Side-chain swaps in a minibinder for a Nanoarchaeota DUF424 protein

The target was a DUF424 domain-containing protein from Nanoarchaeota, and the sequence used may represent a single domain of it. Its binding site was formed mainly by beta strands, with adjoining loops and a short helical stretch. The binder was a helical miniprotein of 93 residues.

Target sequence: MIFLKKIESKDGLILILCDKDLYGKEFSEGEVVISINDFYIGEEVNEVEPSILEEAIMINAIGKEAIDILIKNSILKDDDIGEIRYVKGVPYIFIVKDEV

Starting binder: SNLNKGTPAERARRRRRVHRTGYYLNAILLNIPIPKAVDDFREEKPDFVKKMGVTDAMILDIADQVEKLYKEAKEKYGDNMEKIYLYILAHVQ

Predicted structure:
């Protein structure tokens, strides 16, 4: 179960995916602090429609379930796994799509 | 989505703005100081920077805009991060 937040911007759709069970927690390591506050609350889902994942110009994903959704839908491929970052064992990634 | 609209030059300019703006907004969410995010952007996205013709002046201009907009949004919206995020997205040039 994740939170899916959809943000419309002048440049396109932005998605925030966050594991629901991370809500209210904070993770820090070095200079990075991830606080799972109300910004991350969205629609509660187990899956995300592939079309909106493809439409989005930016995707933030926090937590194992959120990352697994991106892998399942081929948003993250084998070459992209190395770009996943970790804070206290919690995986996260930020994707900006390079469309030319 | 506006990413596919316009001439190739217009699309490229929009992509440079979106990429830089998104990276700095992500830094705000992660509590990373904007000066560090500038350095991290240069190190992590060298292929994008070169491919899209992004200059240091462009990088610093967007960083300055985002810092000013963040300060403005904090004054207007306090700790409402969603409104802060939307404010910056709407006003960056």
């Amino acid at each position: 179960m994740i939170f899916l937040k959809k943000i419309e911007s002048k440049d396109g759709l932005i998605l925030i995916l966050c594991d629901k069970d991370l809500y209210g927690k904070e993770f820090s390591e070095g200079e990075v602090v991830i606080s799972i506050n109300d910004f991350y609350i969205g629609e509660e889902v187990n899956e995300v429609e592939p079309s909106i994942l493809e439409e989005a110009i930016m995707i933030n994903a926090i937590g194992k379930e959120a990352i697994d959704i991106l892998i399942k839908n081929s948003i993250l491929k084998d070459d992209d796994i190395g770009e996943i970052r970790y804070v206290k064992g919690v995986p996260y990634i930020f994707i900006v799509k390079d469309e030319v | 989505s506006n990413l596919n609209k316009g001439t190739p030059a217009e699309r490229a300019r929009r992509r440079r703005r979106v990429h830089r703006t998104g990276y700095y907004l992500n830094a705000i969410l992660l509590n990373i100081p904007i000066p560090k995010a500038v350095d991290d952007f240069r190190e992590e996205k060298p292929d994008f920077v070169k491919k899209m013709g992004v200059t240091d002046a462009m990088i610093l201009d967007i960083a300055d805009q985002v810092e000013k907009l963040y300060k403005e949004a904090k004054e207007k919206y306090g700790d409402n991060m969603e409104k802060i995020y939307l404010y910056i997205l709407a006003h960056v040039q």

All structures and binding outcomes described here were computed by structure prediction rather than measured. Every swap was made in the binder, and each variant was compared with the template, the best design up to that point.

The first variant had isoleucine in place of Val49 and tyrosine in place of Leu89, and it gave a predicted gain. Leu89, in the fifth helix, had rested against the target's Ser9 and Ile14. The larger tyrosine also reached the target's Lys10, Asp11 and Met58, and hydrogen-bonded to Asp11. Position 49 made no lasting target contact with either side chain. The tyrosine's reach may have helped, though its share could not be separated from that of Ile49. This variant became the template.

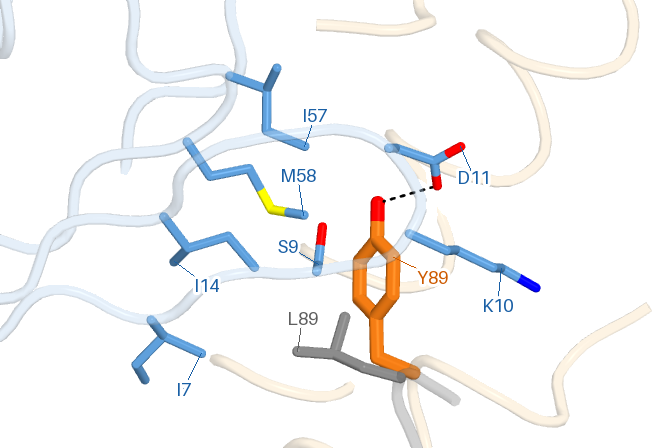
Tyrosine (orange) in place of Leu89 (gray), with target residues in blue, including Ser9, Asp11, Ile14 and Met58. These views use one predicted model apiece and draw its polar contacts as dashes; the text follows the consensus of the predictions, so the two can differ.

Lysine in place of Arg17, lysine in place of Leu29 and histidine in place of Phe48 together ranked far worse. No reliable bound arrangement emerged. In the template's first helix, Arg17 had formed a salt bridge with the target's Asp11, and Leu29 had lain against the target's Phe39, an aromatic surface poorly suited to a charge. Phe48 had no persistent target contact but may have supported the fold.

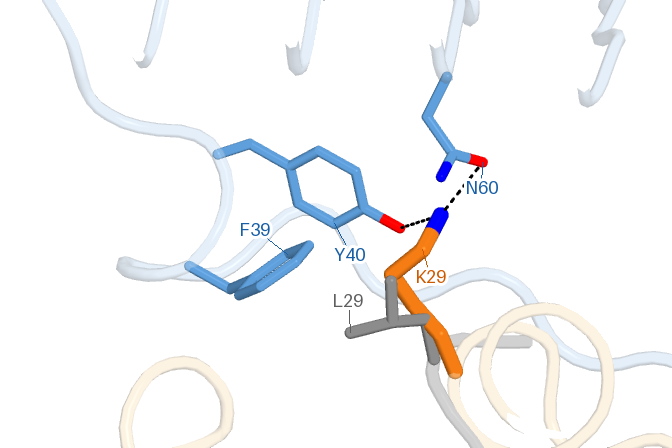
Lysine in place of Leu29, near the target's Phe39, Tyr40 and Asn60.

With serine in place of Leu30 and glutamate in place of Tyr85, the modelled interaction got much weaker. The binder's position became uncertain here too. Leu30 had fitted against the target's Ile34 and Tyr92, while Tyr85 had covered the target's Ile7, Ile14 and Phe39. A small polar group and an acid were plausibly poor covers for these hydrophobic patches.

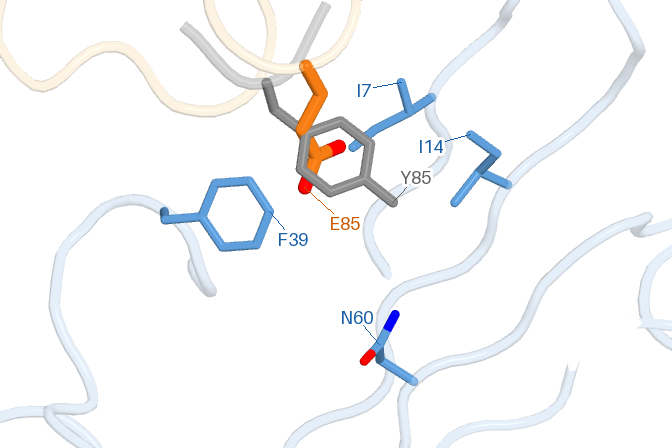
Glutamate in place of Tyr85, overlaid on the template's pose beside the target's Ile7, Ile14 and Phe39.

Lysine in place of Ala57 left predicted binding about the same. Neither residue at this fourth-helix position engaged the target consistently, and the template was kept.

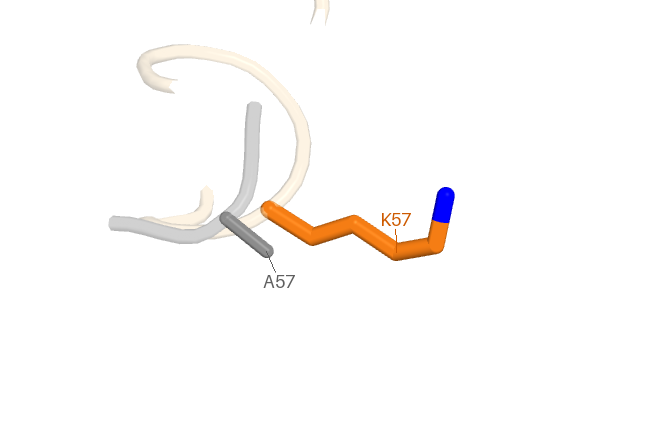
Lysine in place of Ala57, with no target residue near enough to show.

Another variant combined histidine in place of Arg17, asparagine in place of Lys36 and phenylalanine in place of Tyr89. The result was a large predicted loss. His17 lost the salt bridge to the target's Asp11, and the shorter Asn36 only grazed the target's Glu31, which Lys36 had leaned on. Phe89, lacking a hydroxyl, gave up its hydrogen bond to Asp11. The binder's Arg14 picked up a salt bridge to that aspartate, apparently without making up the difference.

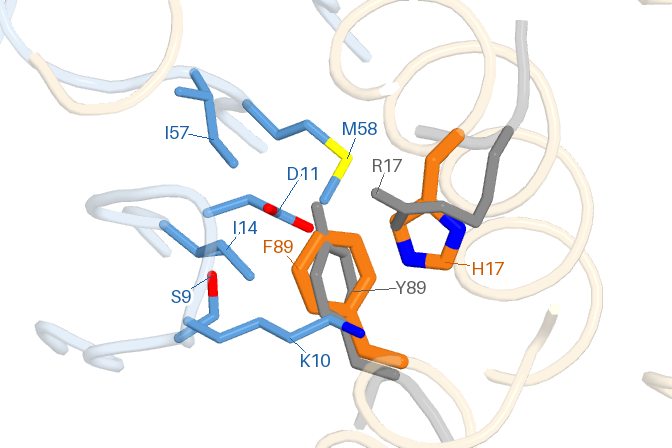
Phenylalanine in place of Tyr89 and histidine in place of Arg17, around the target's Lys10, Asp11 and Met58.

Asparagine in place of Leu30, paired with leucine in place of Tyr89, was predicted to impair binding. Asn30 kept the backbone hydrogen bond to the target's Val33 and the contact with its Ile34, but no longer met its Tyr92. Leu89 drew back to the target's Ser9 and Ile14. A polar amide on a hydrophobic patch was a likely cost, although neither swap was tested alone.

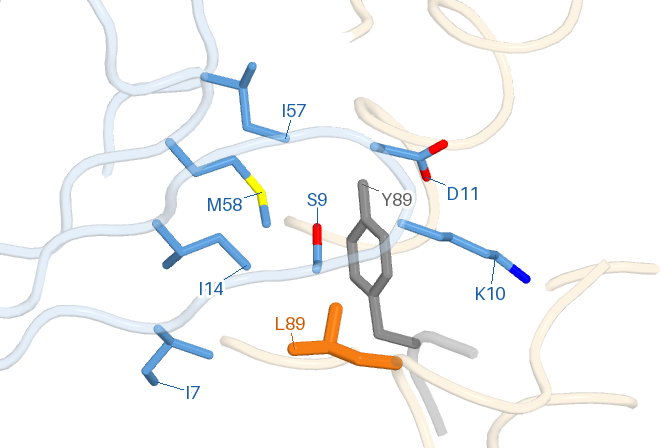
Leucine in place of Tyr89, near the target's Ser9, Asp11 and Ile14.

Arginine in place of Tyr23, on its own, ranked worse. The tyrosine, in the first helix, had sat against the target's Phe94, which the arginine scarcely reached. A flexible, charged side chain may have suited this nonpolar neighborhood less well than a ring.

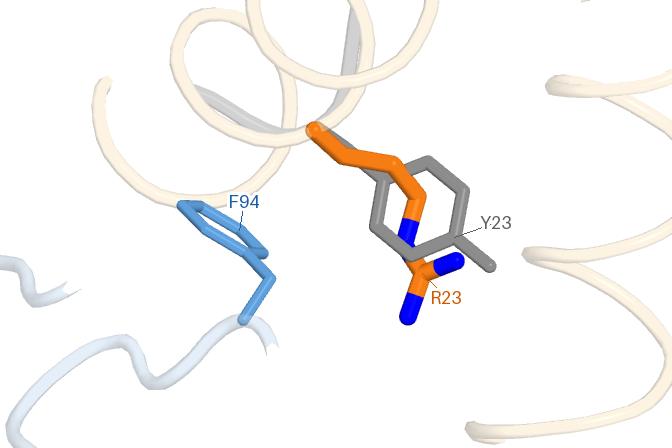
Arginine in place of Tyr23, beside the target's Phe94.

The modelled interaction got weaker with aspartate in place of Arg15 and arginine in place of Glu44. Arg15 had hydrogen-bonded to the backbone of the target's Asp98, whereas Asp15 put a negative charge beside the target's Glu99. Arg44, in the second helix, gained a salt bridge with the target's Glu83 but also crowded its Arg85. Repulsion at either position could have contributed.

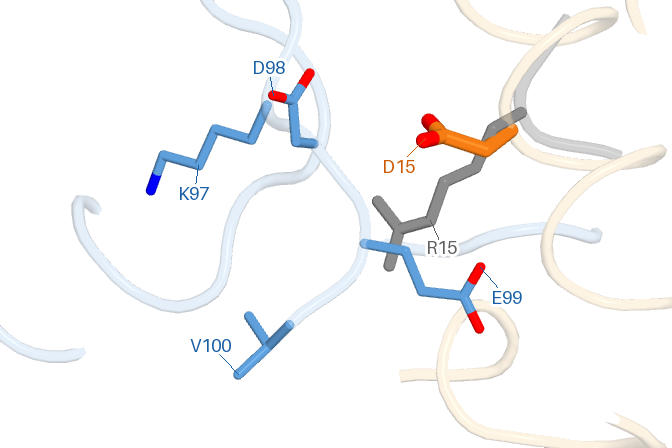
Aspartate in place of Arg15, near the target's Asp98 and Glu99.

Asparagine in place of Ser1 made no real difference to the ranking. The serine had only brushed the target, while the asparagine hydrogen-bonded to the backbone of the target's Glu55 and touched its Ile57. Such contacts at a chain end, which is often mobile, seemed to count for little, and the swap was not kept.

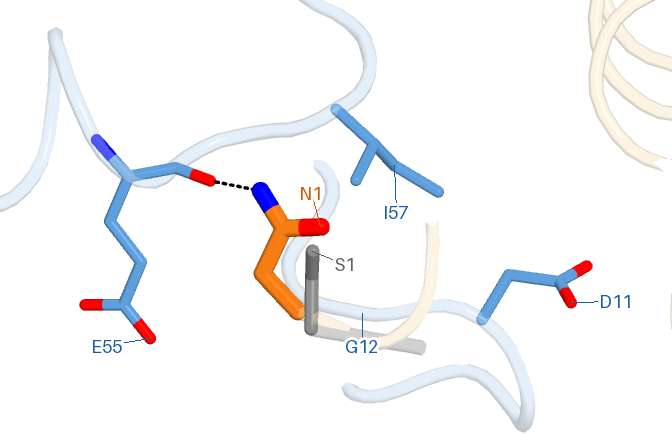
Asparagine in place of Ser1, near the target's Glu55 and Ile57.

Phenylalanine in place of Val18 and tryptophan in place of Asn31 were together predicted to diminish binding sharply. Phe18 extended the valine's contact with the target's Asp11 to its Ile57, Met58 and Val96. Trp31, in the loop after the first helix, stayed against the target's Val33 but lost the asparagine's hydrogen bond to that backbone. The missing bond or the added bulk may have outweighed the wider contact.

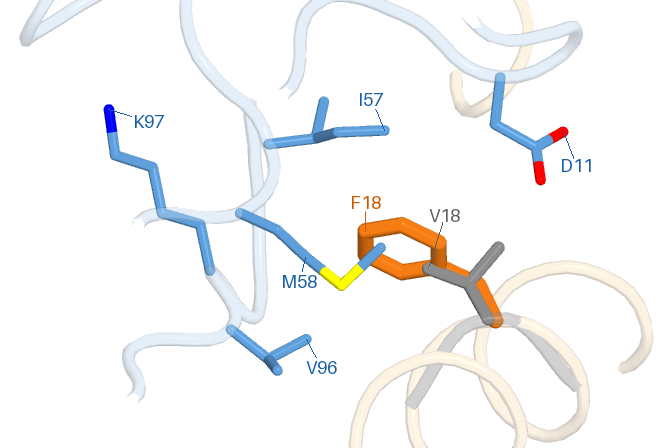
Phenylalanine in place of Val18, among the target's Asp11, Ile57, Met58 and Val96.

A variant with phenylalanine in place of Tyr23, arginine in place of Leu86 and leucine in place of Tyr89 ranked better. The contacts did not explain why. Phe23 made only glancing contact with the target's Phe94, Arg86 lay against the target's Ile7 as the leucine had, and Leu89 gave up the hydrogen bond to the target's Asp11. The binder's Val18 did gain contact with the target's Ile57 and Met58. All three swaps entered the template, showing that Tyr89 was dispensable in this setting and casting more suspicion on Asn30 in the earlier pairing with Leu89.

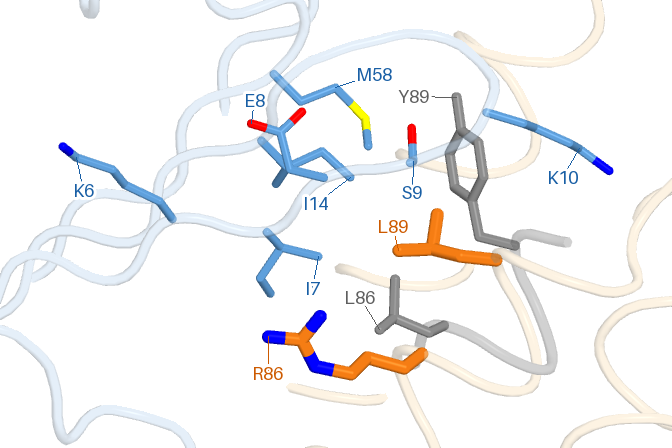
Leucine in place of Tyr89 and arginine in place of Leu86, along the target's Ile7, Ser9 and Ile14.

Isoleucine in place of Arg20 was predicted to boost binding. Neither side chain had a stable target contact, and the binder's Val18 even lost touch with the target's Ile57 and Met58. The effect was presumably indirect, perhaps through removing a charge from the arginine-rich first helix or improving the binder's own packing. Ile20 was carried forward.

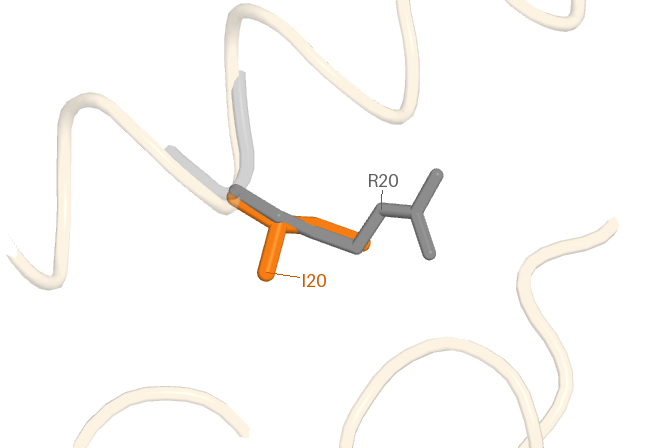
Isoleucine in place of Arg20, with no target residue close enough to draw.

A large predicted loss followed from isoleucine in place of Asn4 and alanine in place of Arg17. Position 4 was marginal to the interface before and after. Ala17 could not keep the salt bridge to the target's Asp11, and the binder's Asn2 lost its hydrogen bond to the backbone of the target's Lys10. Variants carrying lysine, histidine or alanine at position 17 had now all ranked far worse, which implicated the loss of arginine, though other swaps always accompanied it.

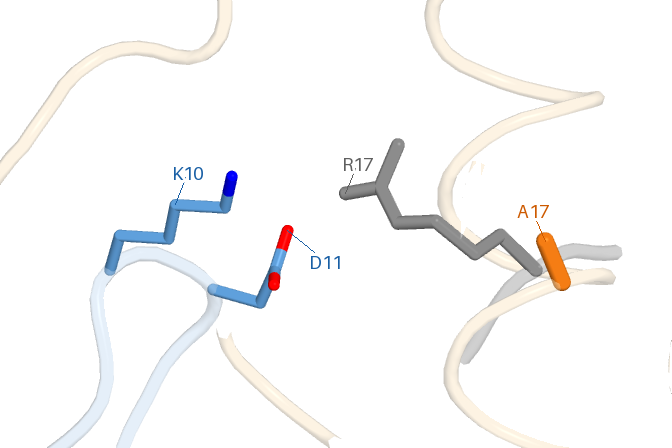
Alanine in place of Arg17, opposite the target's Lys10 and Asp11.

With aspartate in place of Glu44, the modelled interaction was essentially unchanged. The shorter acid lost the salt bridge that Glu44 made with the target's Arg85 in this template, while the binder's Arg15 gained one with the target's Asp98. Either the two balanced or the original bridge mattered little. Glu44 stayed.

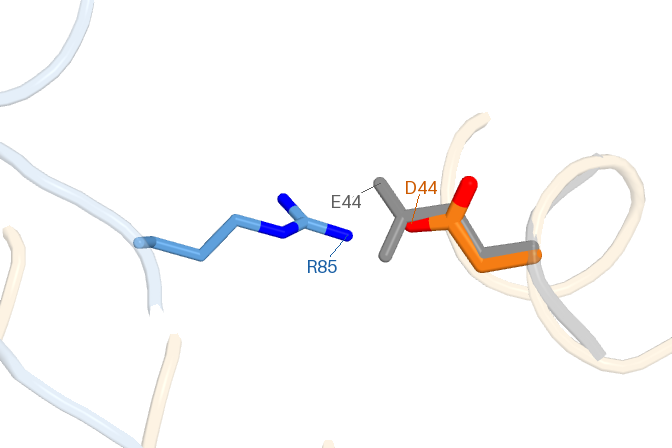
Aspartate in place of Glu44, near the target's Arg85.

Phenylalanine in place of Asn26 and asparagine in place of Leu29 ranked much worse. Phe26 touched the target's Asn60, Tyr92 and Phe94 but could not reproduce the hydrogen bond to Asn60. Asn29 still met the target's Phe39, now with a polar group. The pair reversed the polar and nonpolar pattern on this face of the first helix, probably mismatching the surface opposite.

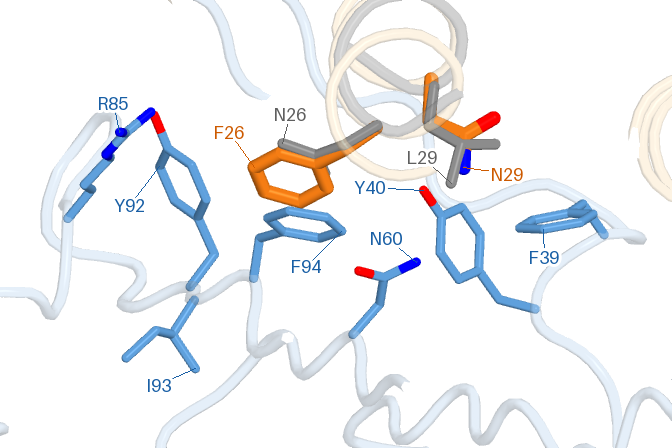
Phenylalanine in place of Asn26 and asparagine in place of Leu29, facing the target's Phe39, Asn60, Tyr92 and Phe94.

Glutamate in place of Lys51 ranked level with the template. This charge reversal in the third helix involved no sustained target contact and was not retained.

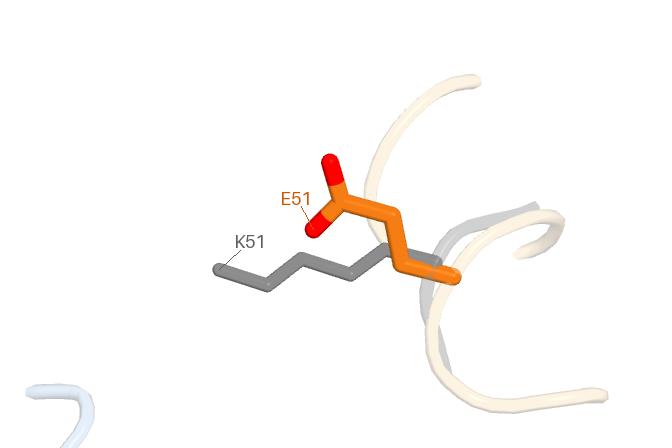
Glutamate in place of Lys51, with no target residue within drawing range.

Glutamate in place of Arg15 together with proline in place of Tyr85 was predicted to impair binding severely. Glu15 hydrogen-bonded to the backbone of the target's Glu99 but set its charge against both that residue and the target's Asp98. Pro85 kept contact with the target's Phe39, lost its Ile7, and may have distorted the fifth helix. The hydrogen bonds from the binder's Asn26 and Asn31 also disappeared.

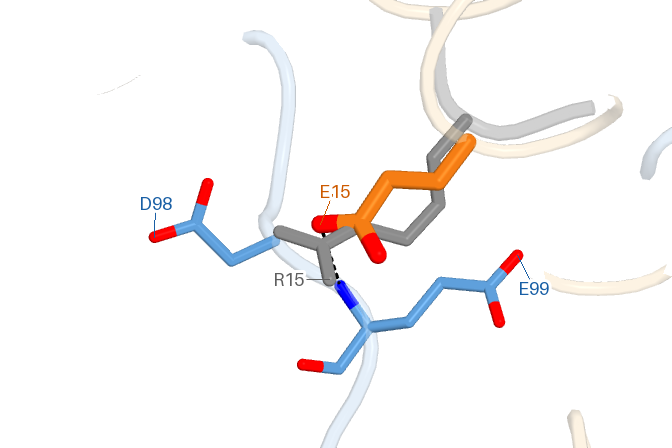
Glutamate in place of Arg15, beside the target's Asp98 and Glu99.

The best design overall was the template made by introducing Ile20. It differed from the start at Ile20, Phe23, Ile49 and Arg86, with position 89 back to leucine. It ranked far better than the starting binder, and its interface was predicted with confidence.

Final binder: SNLNKGTPAERARRRRRVHITGFYLNAILLNIPIPKAVDDFREEKPDFIKKMGVTDAMILDIADQVEKLYKEAKEKYGDNMEKIYRYILAHVQ

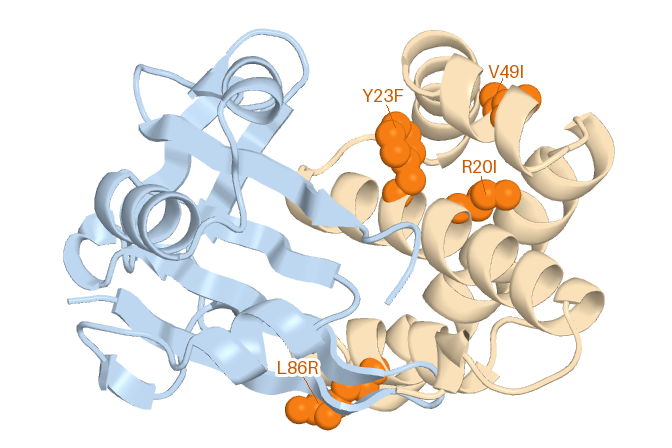
The final complex, with the target pale blue, the binder pale orange and side chains that differ from the start as orange spheres.

Taken together, the predictions favored keeping the starting interface largely intact, although most evidence for individual positions came from combined swaps. On the hydrophobic surface, they favored Leu29 against the target's Phe39, Leu30 against its Val32, Ile34 and Tyr92, and Tyr85 across its Ile7 and Phe39. Among polar partners, they favored Asn26 bonded to the target's Asn60, Asn31 bonded to its Val33 backbone, Arg17 paired with its Asp11, and Arg15 beside its Asp98 and Glu99.

The better-ranked designs had an aromatic ring at binder position 23 and either leucine or tyrosine at 89. Isoleucine at 20, without lasting target contact, was the only swap to give a predicted gain alone, while the swaps at 1, 51 and 57 and aspartate at 44 changed little. The predictions argued against acids at 15, arginine at 23, polar or charged residues at 29 and 30, glutamate or proline at 85, and bulky rings in place of the hydrogen-bonding asparagines.